The starting design is a 67-residue minibinder against a STAS/SEC14 domain-containing protein from Flavobacteriaceae.

Target sequence: MSFTSKTIDLGFIVMELTEHCVTATVKEGVLIELEHIAALHEVFAEYYSERSFGYIDNRINQYAINLNPELYNTRYAKMVGIAIVCYTYNCIKNANFEKTFYNWPFGVFKDLDEAKSWIEKLIAEEK

Starting design: DEELMRVINLMLQYVPRFDSLTEEEKEEFREVLRELKEEFEEYVARNISPYNKSIQEYIDFLEELLS

This is the structural model for those sequences.
Amino acid sequence: MSFTSKTIDLGFIVMELTEHCVTATVKEGVLIELEHIAALHEVFAEYYSERSFGYIDNRINQYAINLNPELYNTRYAKMVGIAIVCYTYNCIKNANFEKTFYNWPFGVFKDLDEAKSWIEKLIAEEK
Amino acid sequence: DEELMRVINLMLQYVPRFDSLTEEEKEEFREVLRELKEEFEEYVARNISPYNKSIQEYIDFLEELLS
Repeated sequence: MSFTSKTIDLGFIVMELTEHCVTATVKEGVLIELEHIAALHEVFAEYYSERSFGYIDNRINQYAINLNPELYNTRYAKMVGIAIVCYTYNCIKNANFEKTFYNWPFGVFKDLDEAKSWIEKLIAEEK
Repeated sequence: DEELMRVINLMLQYVPRFDSLTEEEKEEFREVLRELKEEFEEYVARNISPYNKSIQEYIDFLEELLS
């Protein structure tokens, strides 16, 4: 069964869902908390319960995450990795530091196409 | 360490907004950075952690940002 791309807007984040990628853009000025993460997991459960995918955080806007190491270490079963796409030096420095707290695939990129290619490689390696 | 992580979270929130911070907010940022350095020194004195190098590098970045 083919997967038709879909766009979901939860108010604080806009997500483009494709066969193996969720490309997300958090809106300007948002502080991500546990309740926001729970809402994302509900979307993942609806569309990716039987399909592996990668999550791309497309950091176009300035926003912050309330870092919880236990949350970063709690894996959504079908998510093969997280890719961060950064467009500023400060974003790259923050993302690389965030990577420290993540125990499975976490990539930092300057280009959305590179992030998508990396996700596709992770999917292919999974079998 | 809960206290160290709480201070780290505050720093992570300031960095994305750095260019738009008011002078008052920048002063808060400097004070939080001092707190981070104190908490980290206490943590390192009591613990060997795989995170120590990464946290020191992040502190060095924050000092550069504020310089």

All structures and binding effects here are computed rather than measured, and they could be mistaken.

The binder rests its first and third helices on the target. Helix 1 runs along a target loop that includes Gln62, Ala64, Asn66 and Leu67. Both helices meet a helical stretch of the target, where polar Asn90, Lys93, Asn94 and Thr100 lie among aromatic Tyr89, Phe97 and Phe101. Each mutant is built on the best design so far, initially this one.

The first mutant is L12I/V15L, in helix 1. Binder Leu12 lies against target Leu67, Asn94 and Phe97, with a backbone hydrogen bond to Asn94, while binder Val15 touches target Asn90 and Asn94. The L12I/V15L form is predicted to grip the target less tightly. It has no reliable pose. Both mutations keep a hydrophobic side chain, which suggests that shape matters at one or both positions.

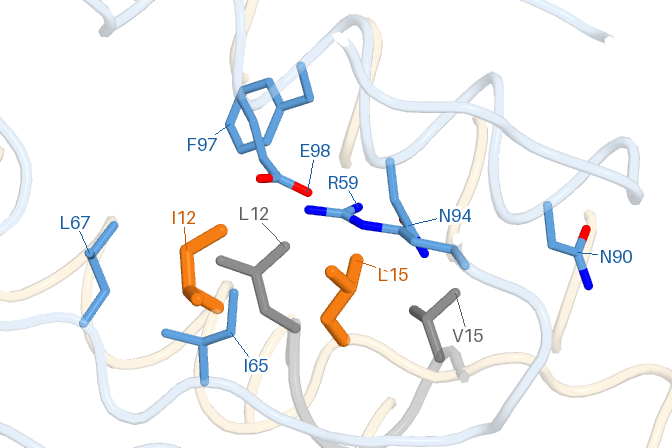
L12I/V15L near target Leu67, Asn90, Asn94 and Phe97, with old side chains gray, new ones orange and target residues blue. In every panel, a dashed line is a polar contact in that particular model; the text follows the consensus of the predictions, so the two can differ.

Y58L changes binder Tyr58 in helix 3, which rests on target Asn94 and Phe97 and hydrogen-bonds to Asn94. In predicted binding, Y58L makes the binder far inferior to the best design so far. Its placement is uncertain, but leucine has neither the flat ring nor the hydroxyl that seem to suit this partly aromatic, partly polar patch.

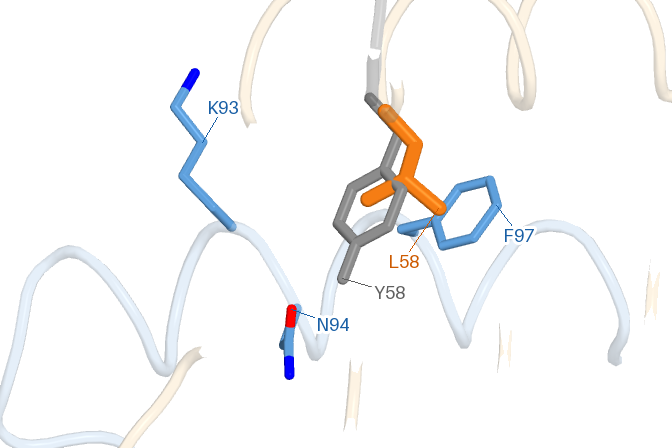
Y58L laid onto the earlier design's pose, beside target Lys93, Asn94 and Phe97.

S54G/Y58F removes just the hydroxyl from that tyrosine, along with the side chain of binder Ser54, which touches target Phe97 and hydrogen-bonds to Thr100. With S54G/Y58F, computed binding worsens. No dependable pose emerges. Each mutation removes a hydrogen-bonding group, and this pair alone cannot show which is responsible.

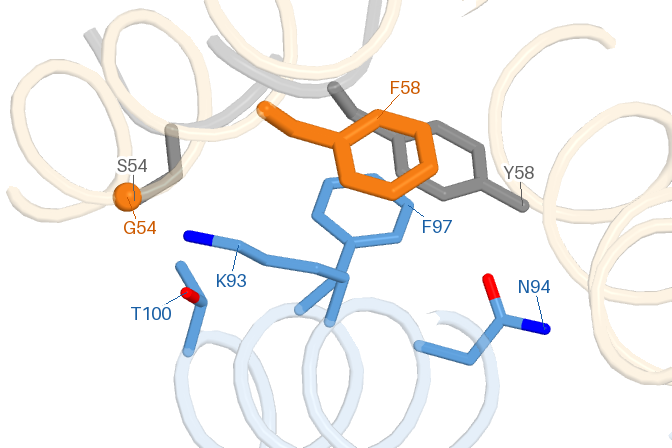
S54G/Y58F with target Lys93, Asn94, Phe97 and Thr100.

N9Q/V15L lengthens two helix 1 residues. Binder Asn9 hydrogen-bonds to target Asn66 and the backbone of Leu67, and binder Val15 sits against target Asn90 and Asn94. The predicted effect on binding is detrimental. Leu15 keeps valine's partners, while Gln9 still bonds to target Asn66 but moves its backbone bond to Asn68. Binder Leu12 loses target Leu67 and Asn94, so the longer side chains may displace the helix.

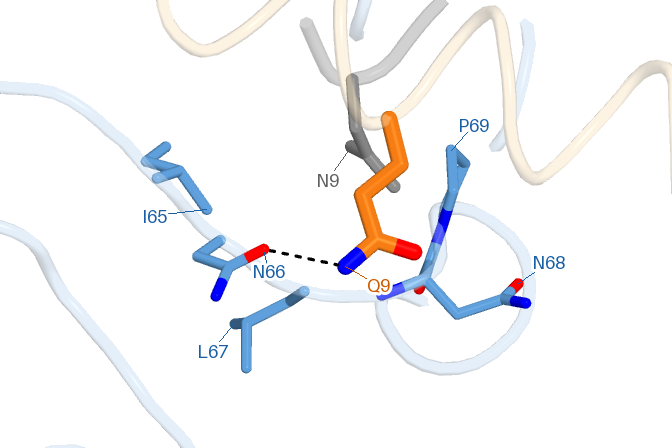
N9Q beside target Asn66, Leu67 and Asn68.

F18Y adds a hydroxyl to binder Phe18 in helix 1, which only grazes target Asn90. The F18Y form is expected to grip the target about as tightly. Tyrosine remains just as peripheral, probably leaving the hydroxyl little to do, and the mutation is not kept.

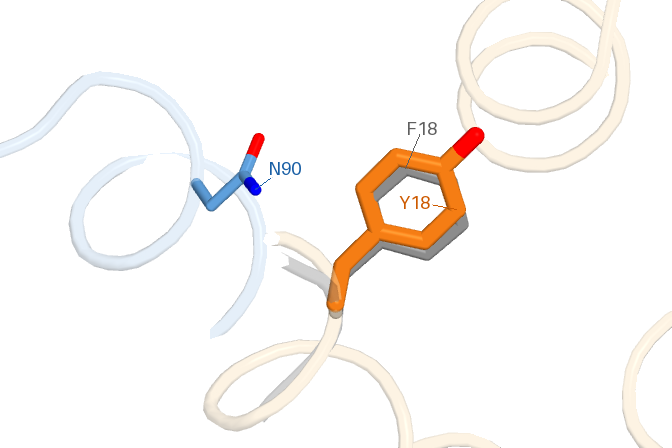
F18Y near target Asn90.

S54G now comes alone, removing the helix 3 serine that contacts target Phe97 and hydrogen-bonds to Thr100. In modelled binding, S54G makes the binder far superior to the best design so far, and it is carried forward. Gly54 merely brushes target Phe97. Removing the side chain may let the helix settle more comfortably against the target, though the contacts do not establish this. The result also implicates Y58F in the earlier pair's decline, suggesting that the binder's Tyr58 hydroxyl matters.

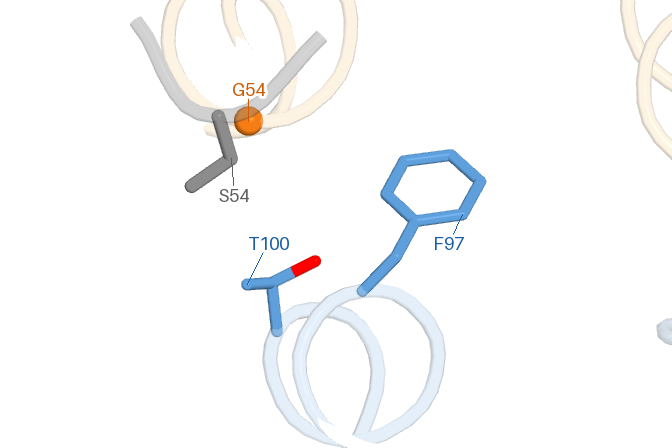
S54G beside target Phe97 and Thr100.

F29A shrinks binder Phe29, a helix 2 residue with no stable target contact. With F29A, predicted binding worsens sharply. Ala29 is also away from the interface, yet helix 1 contacts rearrange, and binder Leu12 loses its backbone hydrogen bond to target Asn94. The ring may help hold the binder's helices in position in this design.

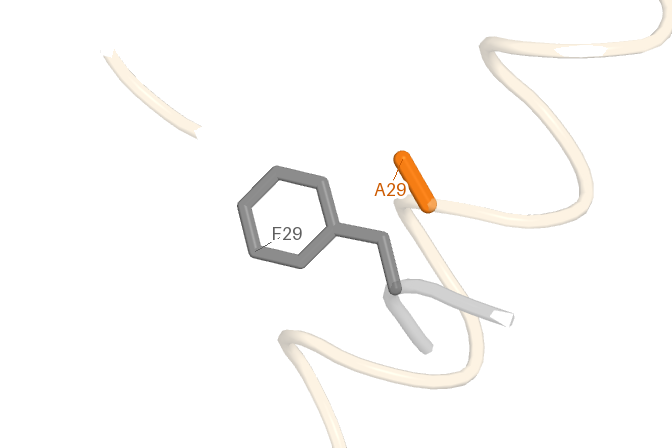
F29A, with no target residue close enough to be drawn.

Q13Y puts a ring in place of binder Gln13, which reaches from helix 1 to target Leu31 and Ala64. The computed effect on binding is strongly detrimental. Tyr13 loses target Leu31 and scarcely reaches Ala64. A rigid ring presumably fits poorly where a slender, flexible side chain lay.

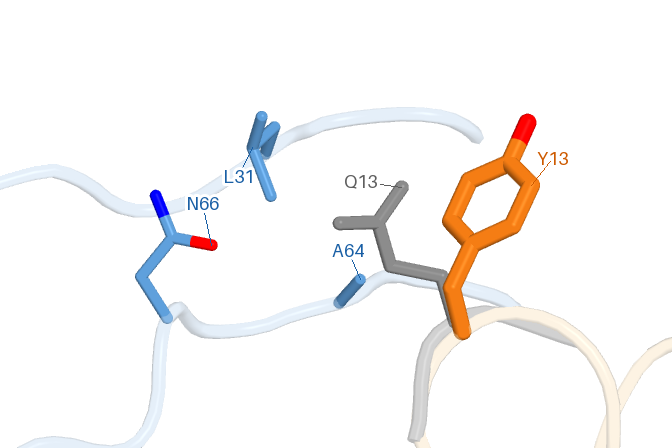
Q13Y with target Leu31, Ala64 and Asn66.

L12W/Y51T enlarges binder Leu12, which sits among target Leu67, Asn94 and Phe97, and shortens binder Tyr51, a loop residue touching target Phe101. This form is predicted to grip the target much less tightly. Trp12 gains target Ala64, Ile65 and Glu98 but leaves Phe97, and Thr51 makes no lasting contact. Binder Gln13 and Val15 also lose contacts, perhaps crowded out by tryptophan, although either mutation could carry the cost.

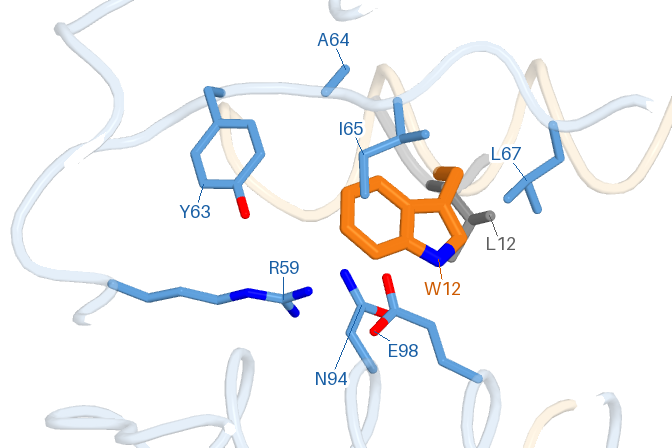
L12W among target Ala64, Ile65, Leu67, Asn94 and Glu98.

S20N changes binder Ser20 in helix 1, which lightly touches target Gln62. In expected binding, S20N leaves the binder on par with the best design so far, and serine stays. Asn20 makes the same faint contact, so this edge seems to accept either small polar residue.

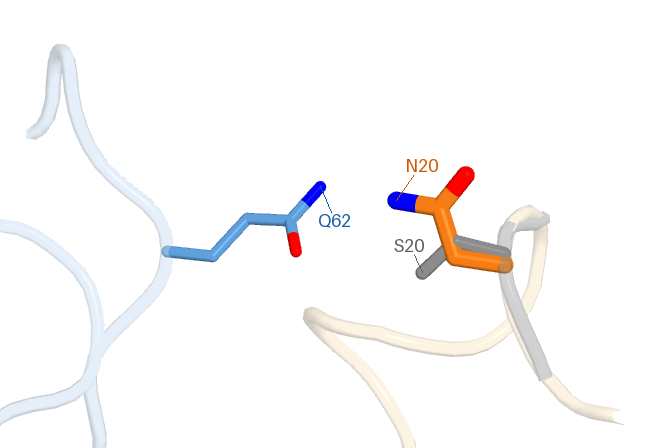
S20N near target Gln62.

N9I/Q13I makes two helix 1 amides hydrophobic. Binder Asn9 touches target Asn66 and hydrogen-bonds to the backbone of Leu67, while binder Gln13 meets target Leu31 and Ala64. With N9I/Q13I, modelled binding worsens greatly. Ile9 keeps its neighbors but cannot make the hydrogen bond, and Ile13 retains only target Ala64. Leaving a backbone group unpaired may be costly, as may the shorter reach at position 13.

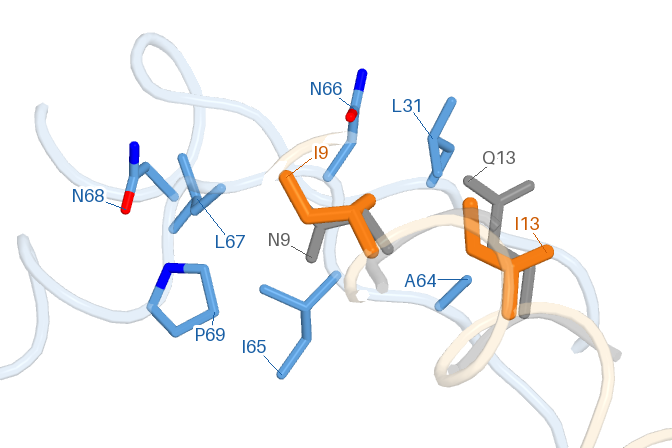
N9I/Q13I with target Leu31, Ala64, Asn66 and Leu67.

Y58L returns, now alongside Gly54, where binder Tyr58 still hydrogen-bonds to target Asn94 and leans on Phe97. Its predicted effect on binding is severely detrimental. Again the pose is unresolved, and the glycine apparently does not relieve the need for tyrosine.

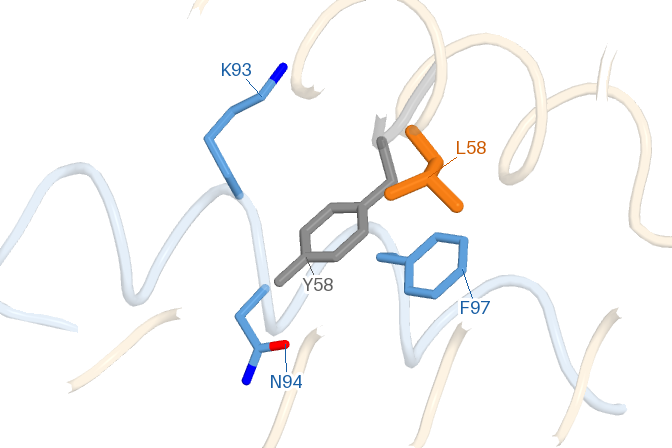
Y58L beside target Lys93, Asn94 and Phe97.

L12V/G54K shortens binder Leu12, the partner of target Leu67, Asn94 and Phe97, and replaces binder Gly54, which skims target Phe97. The L12V/G54K form is computed to hold the target far less tightly. Without a trustworthy pose the cause is open: valine may leave a gap, and lysine may bring bulk and charge where there is little room.

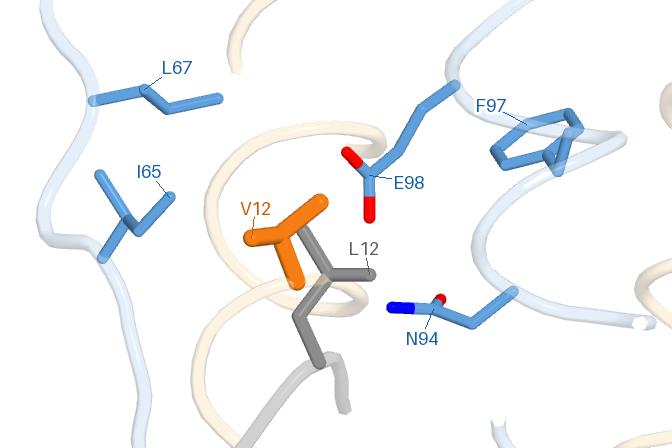
L12V among target Leu67, Asn94 and Phe97.

V15R puts a long, charged side chain where binder Val15 meets target Asn90 and Asn94. In predicted binding, V15R makes the binder much inferior to the best design so far. The complex cannot be placed with confidence. Although the neighbors are polar, the space probably suits a compact residue, which would also fit the mutants containing V15L.

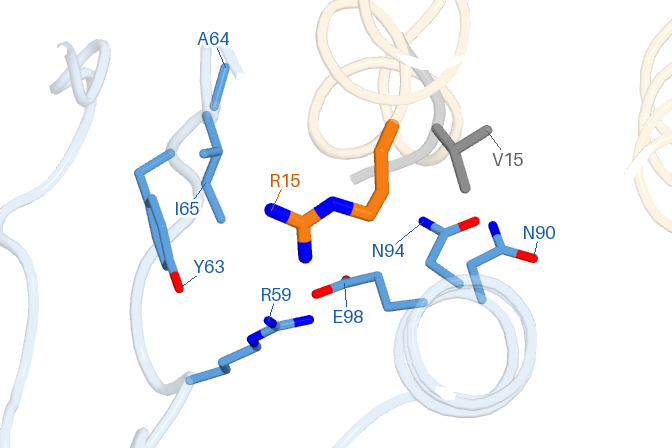
V15R with target Arg59, Asn90, Asn94 and Glu98.

I8K/R17E alters helix 1 at binder Ile8, which lies on target Phe97, and binder Arg17, which hardly reaches target Gln62. With I8K/R17E, expected binding falls steeply. No clear pose is available. A charge beside the target's aromatic patch is a plausible cause, but the charge reversal at position 17 could contribute.

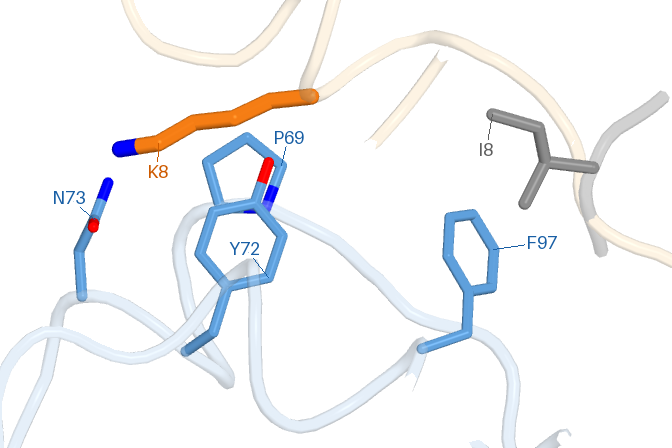
I8K laid onto the earlier design's pose, near target Pro69, Tyr72 and Phe97.

F61S removes the ring of binder Phe61 in helix 3, which covers target Tyr89, Asn90 and Lys93. The modelled effect on binding is highly detrimental. Ser61 contacts only target Lys93, gaining a backbone hydrogen bond there. That bond seems a poor substitute for a broad ring against the target's tyrosine and the carbon chain of its lysine.

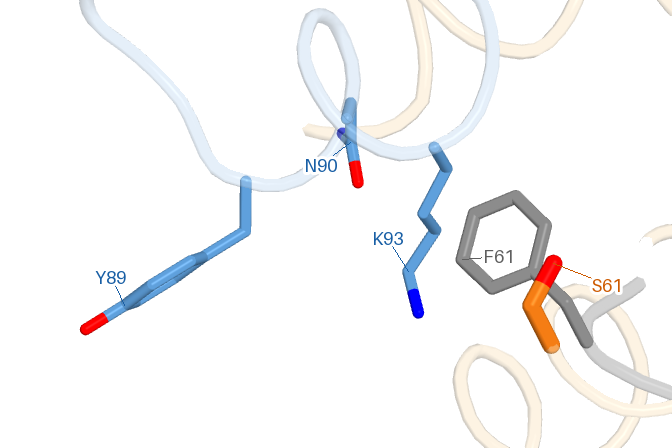
F61S beside target Tyr89, Asn90 and Lys93.

M5R replaces binder Met5, early in helix 1, which touches target Leu67 and Phe101. The M5R form is predicted to grip the target far less tightly. Arg5 leaves both partners for target Pro69, probably because its charged tip is ill suited to their hydrophobic surface.

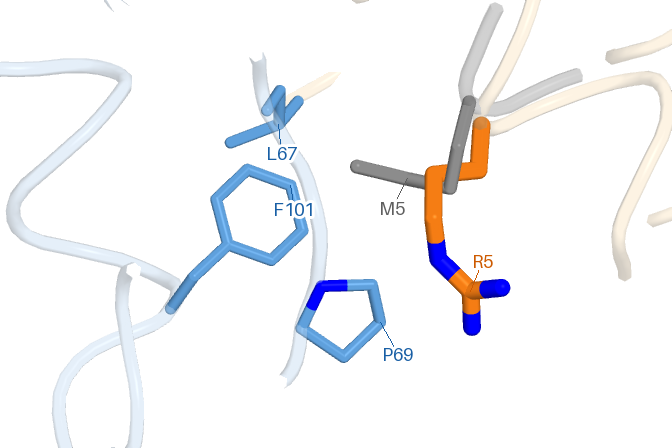
M5R with target Leu67, Pro69 and Phe101.

F29A/K53P changes binder Phe29 in helix 2 and Lys53 near the start of helix 3, neither in steady contact with the target. In computed binding, the pair makes the binder superior to the best design so far, and both mutations are carried forward. The new residues stay off the interface, but binder Ile8 gains target Phe101, binder Leu12 gains target Glu98, and binder Phe40 reaches target Phe97. Binder Met5 and Tyr51 let go of target Phe101.

Since F29A alone is strongly unfavorable, K53P makes the difference when Ala29 is present. Proline often fits the first turn of a helix and may help the bundle repack around the smaller alanine. Its effect with Phe29 in place is untested.

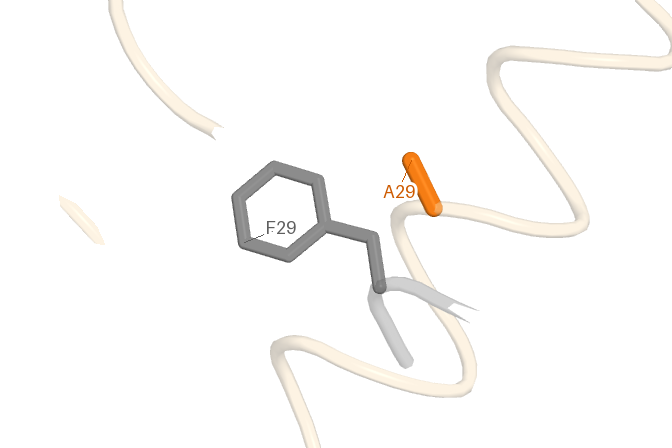
F29A, with no target residue within drawing distance.

P16A replaces binder Pro16, within helix 1, which now only grazes target Gln62, Tyr63 and Asn94. The predicted effect on binding is favorable, and the mutation is kept. Ala16 touches the same residues just as lightly, but binder Ser20 gains a hydrogen bond to target Gln62. Alanine restores the backbone NH that proline lacks, which may steady the helix and position the serine a turn later.

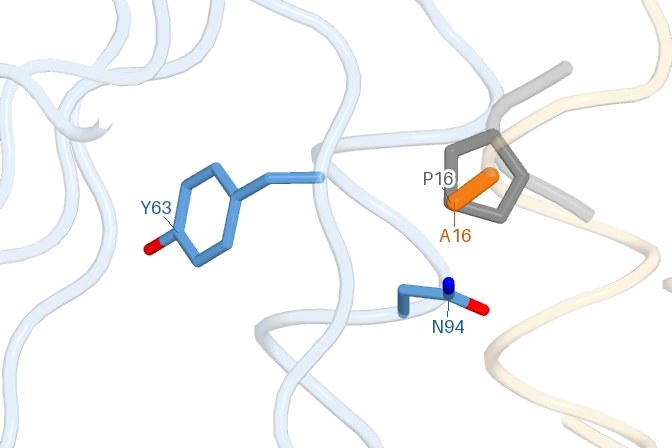
P16A near target Tyr63 and Asn94.

The best design overall carries P16A/F29A/K53P/S54G and is predicted to bind far better than the starting design.

Final sequence: DEELMRVINLMLQYVARFDSLTEEEKEEAREVLRELKEEFEEYVARNISPYNPGIQEYIDFLEELLS

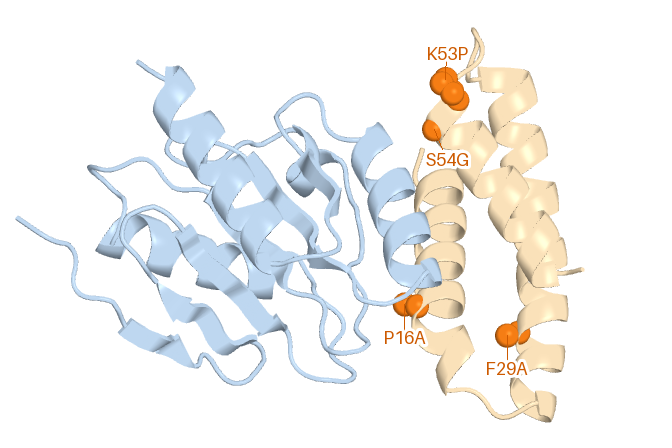
The whole final complex, with the target pale blue, the binder pale orange and side chains that differ from the start as orange spheres.

The predictions favor a binder that surrounds target Phe97 with hydrophobic side chains, here Ile8, Met11, Leu12, Phe40, Ile55 and Tyr58. On binder helix 3, they favor tyrosine at 58, whose hydroxyl can pair with target Asn94, and phenylalanine at 61 to cover target Tyr89, Asn90 and Lys93. Glycine is preferred to serine at 54, even at the price of a hydrogen bond. On binder helix 1, they favor nonpolar methionine at 5, leucine at 12 and compact valine at 15, with the amides of Asn9 and Gln13 facing the target's loop. The preferences at 8, 9 and 12 are less certain because they rest on paired mutations.

The changes to avoid are added charge at the hydrophobic contacts, extra bulk at binder positions 12, 13 and 15, and loss of the rings at 58 and 61. Peripheral positions 18 and 20 tolerate conservative swaps. Beyond direct contacts, the predictions favor residues that seem to set the helices in place: alanine at 16, and alanine at 29 provided that proline at 53 accompanies it.